Q: A phenylalanine sits on a strand of the phage head closure protein from Massilia, in a hydrophobic patch bordered by arginines. How does a 92-residue minibinder meet that site?

Target: MMDEKVTFQTPSAGKDSAGQVVGGWTSLDPVWADARFPTGAEVVRGGLTVATKRASFRVRARADVDTTMRLLHNGEAYDIQAVLPDSKDRRFMFVVCESAK

Starting binder: GEEDYDYGFFSKEDLEAFAKFIEKYMAEPVKEINEEELEMIVEEARRLIKEGAHPNFVMIDIVTLAKDLGVKLSVRELFQAVRELRKEKNNQ

Predicted structure:
Amino acid sequence: MMDEKVTFQTPSAGKDSAGQVVGGWTSLDPVWADARFPTGAEVVRGGLTVATKRASFRVRARADVDTTMRLLHNGEAYDIQAVLPDSKDRRFMFVVCESAK
Amino acid sequence: GEEDYDYGFFSKEDLEAFAKFIEKYMAEPVKEINEEELEMIVEEARRLIKEGAHPNFVMIDIVTLAKDLGVKLSVRELFQAVRELRKEKNNQ
Repeated sequence: MMDEKVTFQTPSAGKDSAGQVVGGWTSLDPVWADARFPTGAEVVRGGLTVATKRASFRVRARADVDTTMRLLHNGEAYDIQAVLPDSKDRRFMFVVCESAK
Repeated sequence: GEEDYDYGFFSKEDLEAFAKFIEKYMAEPVKEINEEELEMIVEEARRLIKEGAHPNFVMIDIVTLAKDLGVKLSVRELFQAVRELRKEKNNQ
């Protein structure tokens, strides 16, 4: 069920040669998403400590989202790592995210 | 009920999209997966499928776990494993 509100953001003036955003971020209209946040339970069982906060979001398909962008959810910014089609329903897509930290 | 059967909805485009995702997302160098690591990944996939997670969410979570373990996954084996685990859920 799509009950999480997210906002895609694009670099207002692009990024410099080091990949840093120049001129801030421009927000697109908010959309509803189905969100999944990996728990630490299975990661801890392997003795692995994950420093990166991960999230994936299912949204309606759109062509204007790519890996130069980020996503805001509940005041947290996530870098977009991949955009993947929904294998069961092409009206949707998945956005694979990691926190900037 | 849940219609979770894998009817082969994973198209060539899905395979190509996930292959590109895996190639870019996996850290280098990676090692070949061993039996213990494979068991960890399969058990995580089984848990997610029992929770009723969307197959694409399951695949994304498994790839991120493989990245954290530093192991390489075959795209074909990933799709096959998810398909078989969904059949197990439907037979419970």

A: Every structure and effect here is computed, by comparing modelled interfaces, and none is measured. Binder F18 and F21 on helix 1, with F57 and I60 on helix 3, cover that phenylalanine, target F94, and its neighbours L84 and V96. Binder acids pair with target R36, R54 and R90. This is the working design until a variant beats it.

Q: Is there any binding benefit from L48W, E51D and I60F?

A: None; they are a large predicted liability. Binder I60 normally nestles against target S56, L84, F94 and V96. A ring may crowd that spot, but the variant has no reliable placement to inspect.

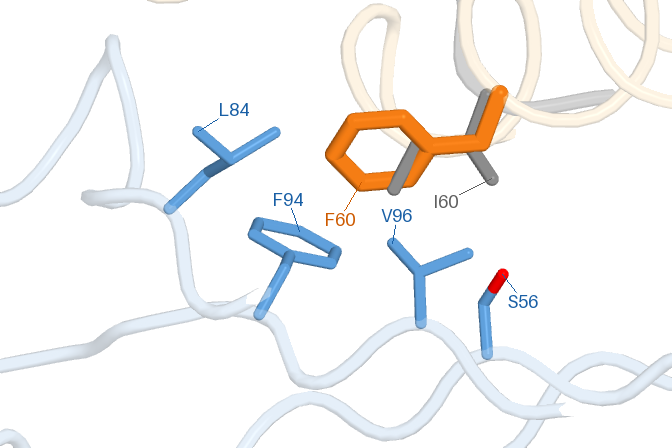
I60F beside target S56, L84, F94 and V96, with the old side chain gray, the new one orange and target residues blue. Throughout, dashed lines are the polar contacts of just the one model drawn; the text counts only contacts that most of the models share.

Q: Are L48Y, I60Y and D68Y tolerated without loss of affinity?

A: No, predicted affinity drops. Y48 reaches target R36 and P38, but Y60 loses target S56, and Y68 trades a salt bridge to target R54 for contact with T52. The binder shifts, and helix 1 gives up contacts with target L84 and P85.

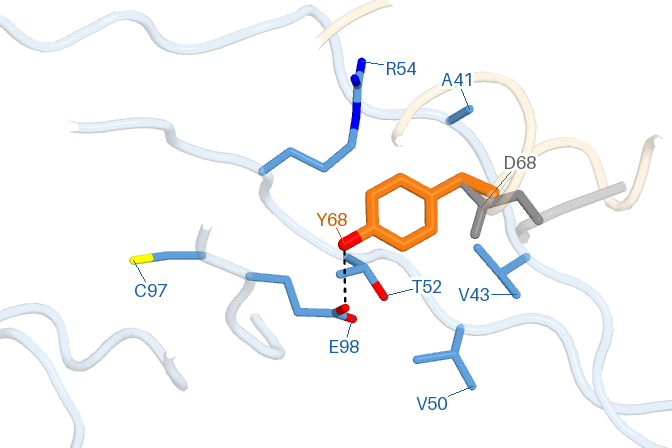
D68Y near target T52, R54 and E98.

Q: Would N56Y, I60Y and K67Y make binding weaker or stronger?

A: Much weaker, by prediction. The original N56 hydrogen-bonds to target S87, close to the patch that I60 covers. Tyrosines may be too bulky together, though the pose is too uncertain to tell.

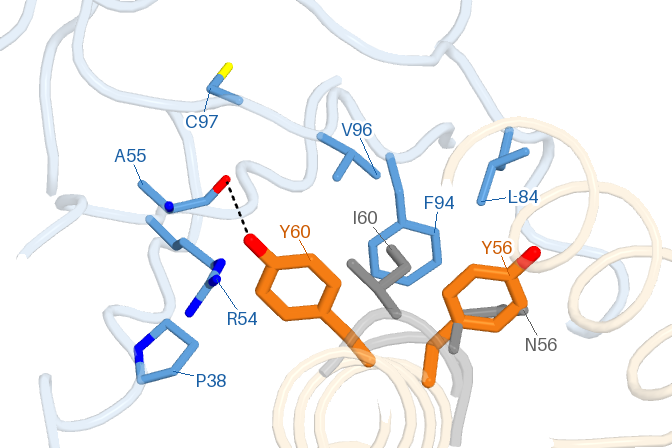
I60Y and N56Y with target L84, F94 and V96.

Q: Where does the E44H, R47Y, I60T variant stand against the working design?

A: Far behind in predicted binding. T60 hydrogen-bonds to target S56 but no longer reaches L84 or F94. That bond, and a new contact from H44 to target V44, seem a poor exchange for hydrophobic cover.

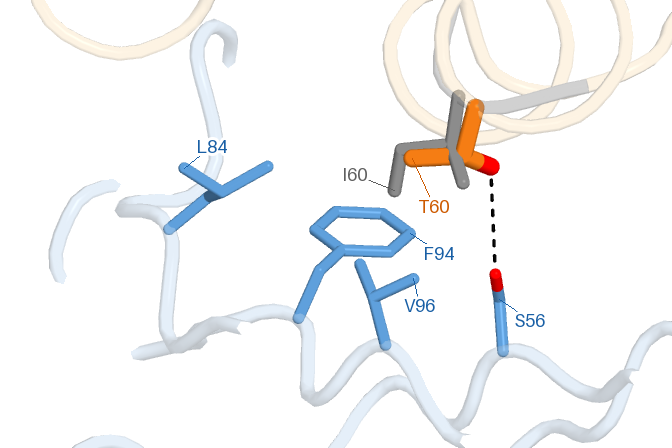
I60T among target S56, L84, F94 and V96.

Q: Are F10H, H54R and I60M gain-of-affinity mutations?

A: No, together they sharply reduce computed affinity. Binder H54, in the loop before helix 3, ordinarily fits among target R58, K88 and F94 and hydrogen-bonds to D86. Arginine could be repelled there, but no dependable complex emerges to show it.

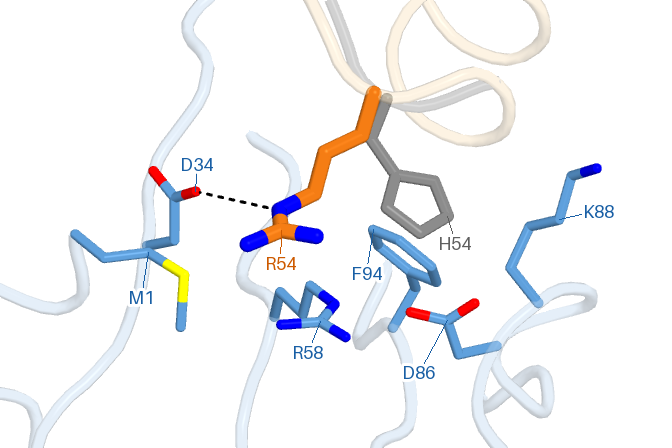
H54R near target R58, D86, K88 and F94.

Q: Does binding benefit from D14S, A17G and D61M?

A: No benefit and no harm are predicted, so they are not kept. S14 gives up the salt bridge to target R90, while M61 replaces the bridge to target R36 with packing against R36 and P38. Neither charge pair appears essential.

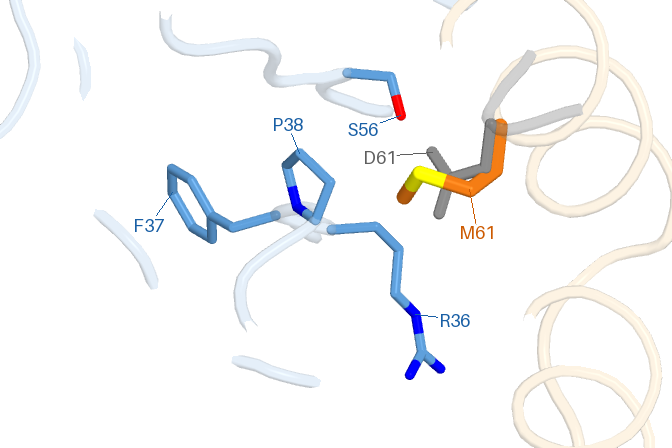
D61M beside target R36 and P38.

Q: Does the binder tolerate F18S, F21D and Y25W?

A: No, a great deal of modelled affinity is lost, and no trustworthy pose remains. The two phenylalanines normally cover target L84, with F21 also reaching A82 and V96. Small polar replacements probably strip helix 1 of its hydrophobic footing.

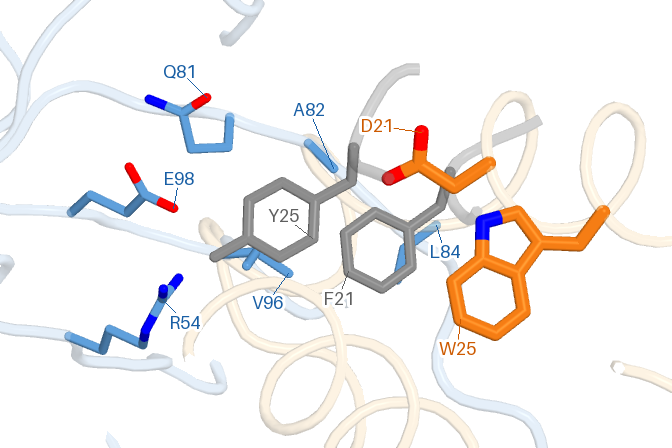
Y25W and F21D, laid onto the earlier design's pose, near target Q81, A82, L84, V96 and E98.

Q: Is binding weaker or stronger with M40K, A53I and T64F?

A: Stronger, the prediction says, and this becomes the working design. Where T64 meets only target R54, F64 spreads over P38, R54, A55 and V96. In the loop, I53 adds contact with target R36, while K40 finds no steady partner. Extra buried surface plausibly explains the gain, though no mutation is isolated.

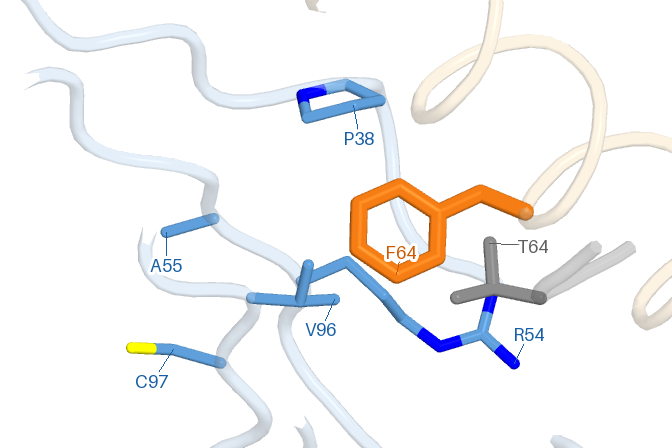
T64F with target P38, R54, A55 and V96.

Q: Where do Y25K, H54F and N56Y leave the binder?

A: Far behind the new working design in expected binding. K25 forms a salt bridge with target E98, but F54 keeps only target F94, losing R58, K88 and the hydrogen bond to D86. Histidine's polar ring may suit this charged corner better.

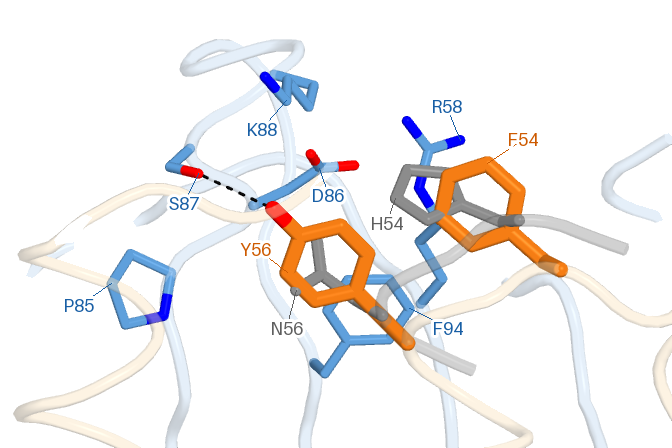
N56Y and H54F near target R58, D86, S87, K88 and F94.

Q: Do D14Q, N56Y and D61I raise affinity?

A: No, predicted affinity is about unchanged, and the working design stays. Y56 retains one hydrogen bond to target S87 and lies against D86 and F94. The mutated acids lose their bridges to target R90 and R36, perhaps offset by new contacts such as I61 against target P38. Tyrosine at 56 can evidently be accommodated.

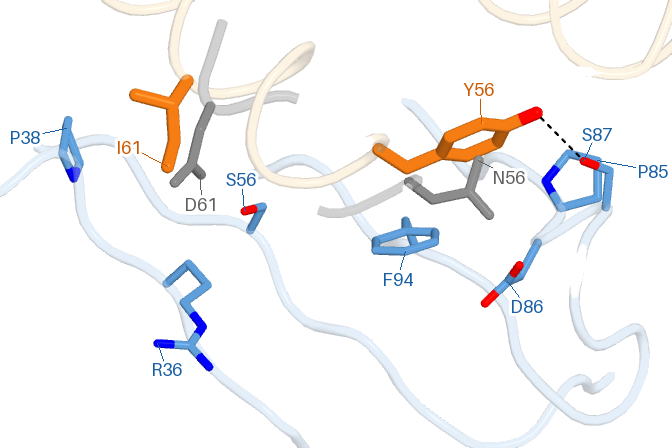
N56Y and D61I with target R36, P38, D86, S87 and F94.

Q: Is anything gained from Y25M, N56F and I60M?

A: Nothing; the computed cost to binding is large. M25 loses the hydrogen bond to target E98, and F56 loses those to target S87. F56 moves onto the hydrophobic patch, but M60 holds only target V96, so the ring may simply be displacing a better occupant.

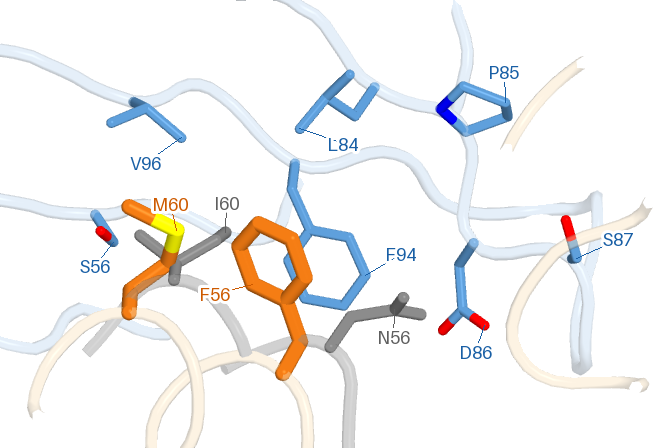
N56F and I60M beside target L84, S87, F94 and V96.

Q: Can F9E, D14A and E28F be made without losing affinity?

A: Yes, modelled affinity holds about steady, though they are not carried forward. E9 only grazes target S87 and K88, A14 drops its polar bonds to target S87 and R90, and F28 makes no lasting contact. These links to the target's loop look dispensable.

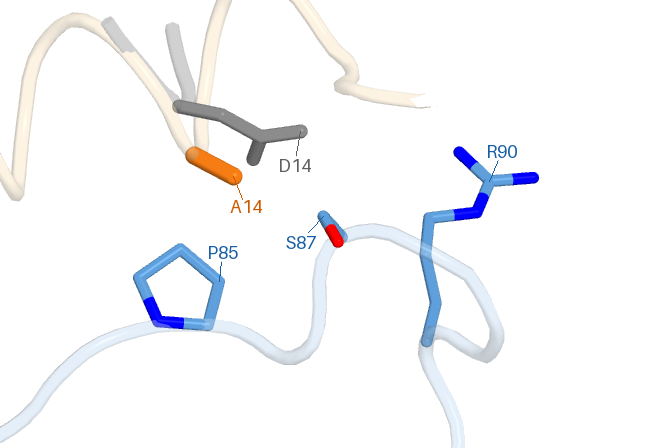
D14A near target P85, S87 and R90.

Q: Would the F21L, L48Y, D61E variant bind more weakly or more strongly?

A: More weakly, as modelled. E61 keeps the salt bridge to target R36, but the smaller L21 hardly reaches target A82 and L84 and loses V96. The binder also shifts, possibly because helix 1 has less support.

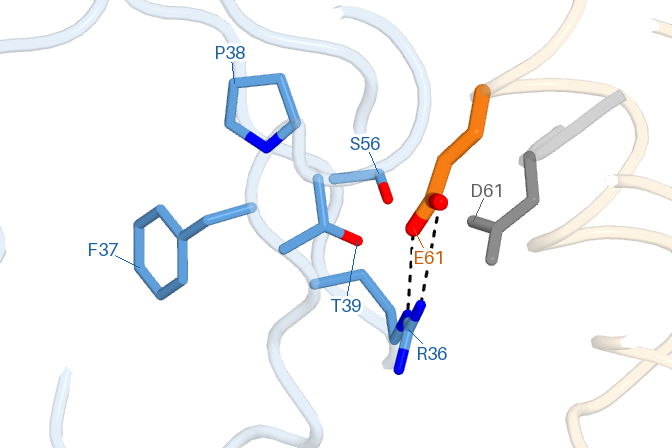
D61E beside target R36 and P38.

Q: How does the E13Y, F21Y, I53Y variant compare with the working design?

A: It falls behind in predicted binding. Y21 keeps the same partners, and Y53 adds a hydrogen bond to target R36. A few contacts disappear elsewhere, including binder Y25 against target Q81, but nothing clearly explains the loss.

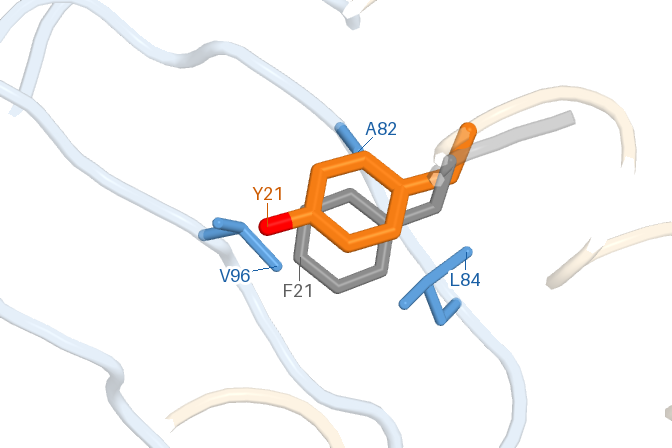
F21Y with target A82, L84 and V96.

Q: Does affinity improve with E13Y, D61S and F64L?

A: No, it is expected to fall. S61 gives up the bridge to target R36 with little packing in return, and L64 loses target A55. Helix 3 may need larger side chains to fill this region.

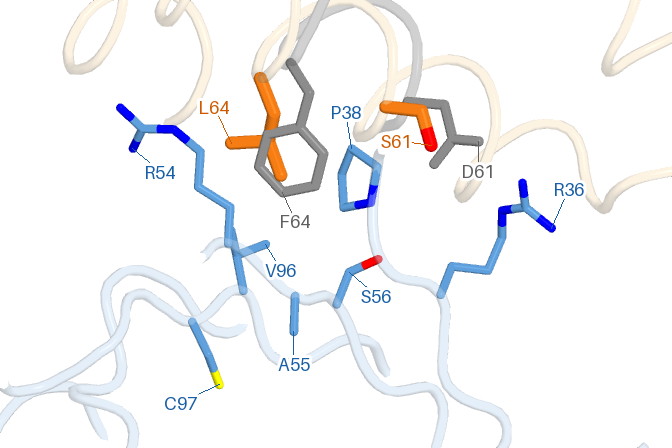
F64L and D61S near target R36, P38, R54, A55 and V96.

Q: Is there a binding benefit from F21W, H54E and D61K?

A: None; the predicted penalty is severe. W21 keeps its partners and adds target Q81, but E54 sets a negative charge beside target D86, in place of a hydrogen bond. K61 cannot pair with target R36. Mismatched charges are a likely cause.

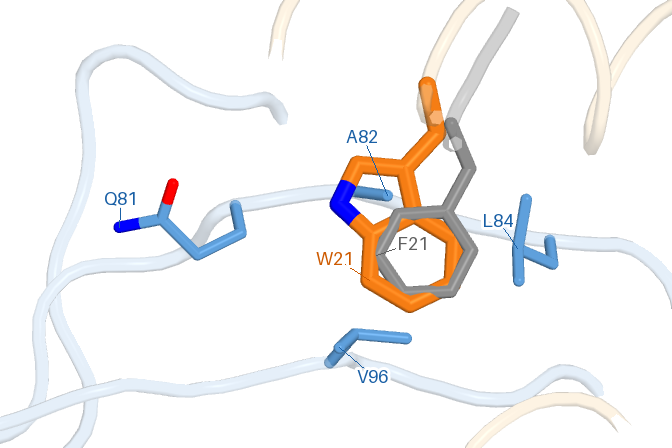
F21W among target Q81, A82, L84 and V96.

Q: Are A17R, F57L and K67Q tolerated?

A: No, computed affinity falls steeply. Binder F57 spans target D34, A35, R36, S56, F57, R58 and F94, whereas leucine reaches only R36 and F94. Losing that broad ring probably outweighs a new hydrogen bond from Q67 to target R54.

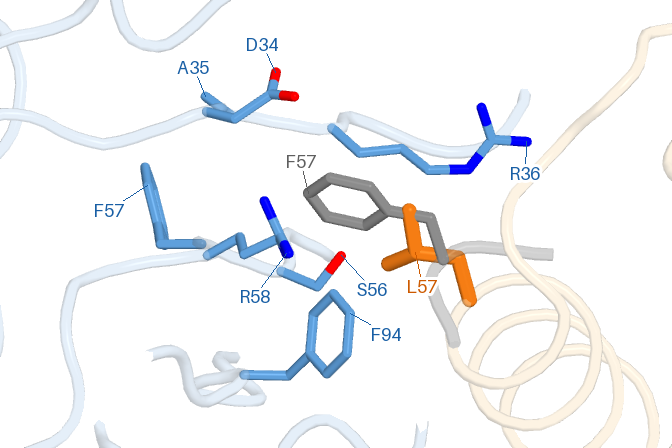
Binder F57L with target D34, R36, R58 and F94.

Q: Would F18Y, D68S and L73I weaken or strengthen binding?

A: They are predicted to strengthen it, and all three enter the working design. Y18 still rests on target L84, and I73 has no steady target contact. S68 replaces the salt bridge to target R54 with a hydrogen bond, and the backbone of binder F64 gains another to that arginine. Serine may let it settle closer, though the credit cannot be divided.

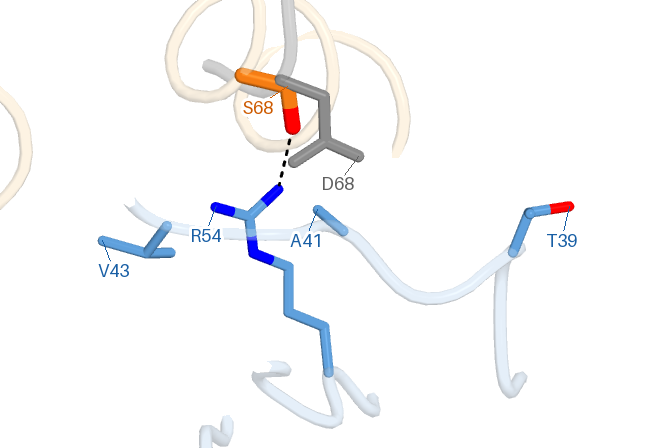
D68S near target A41, V43 and R54.

Q: Where does the G1S, F9P, N56S variant stand?

A: Behind the working design in modelled binding. S56 preserves its hydrogen bonds to target S87, but P9 loses target K88, and binder D14 loses its bond to target S87. Similar losses are harmless in the F9E variant, so contacts alone leave this unexplained.

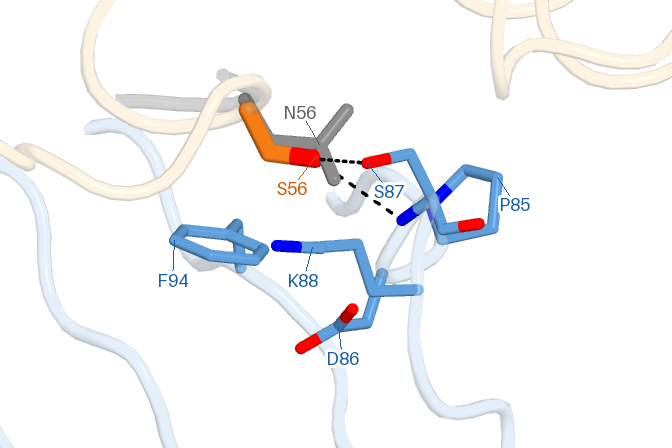
N56S beside target D86, S87 and F94.

Q: Which design is best overall?

A: The one carrying F18Y, M40K, A53I, T64F, D68S and L73I. It is predicted to bind far better than the start, with a confidently modelled interface.

Final binder: GEEDYDYGFFSKEDLEAYAKFIEKYMAEPVKEINEEELEKIVEEARRLIKEGIHPNFVMIDIVFLAKSLGVKISVRELFQAVRELRKEKNNQ

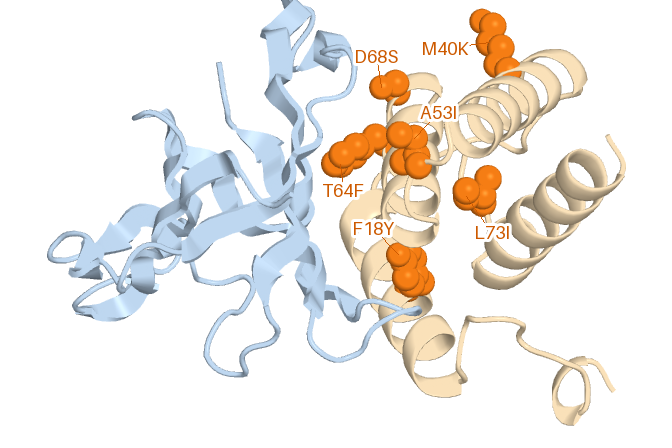
The final complex, with the target pale blue, the binder pale orange and side chains that differ from the start as orange spheres.

Q: What does this target want from a binder?

A: The predictions favor closely fitted hydrophobic cover over target L84, F94 and V96, from phenylalanines at binder positions 21 and 57 and isoleucine at 60. Around it they favor polar rings, with H54 bonding to target D86 and Y25 to target E98. Every variant altering one of these five fares worse, although always with other mutations present.

Gains accompany a wider interface, with I53 against target R36, an aromatic ring at 64 reaching target P38 and A55, and a small hydrogen-bonding residue at 68 beside target R54. Binder positions 14 and 61 can do without their salt bridges, at 61 apparently when a hydrophobic side chain takes over. The predictions argue against resizing the central side chains, making them polar, or placing either charge at binder position 54.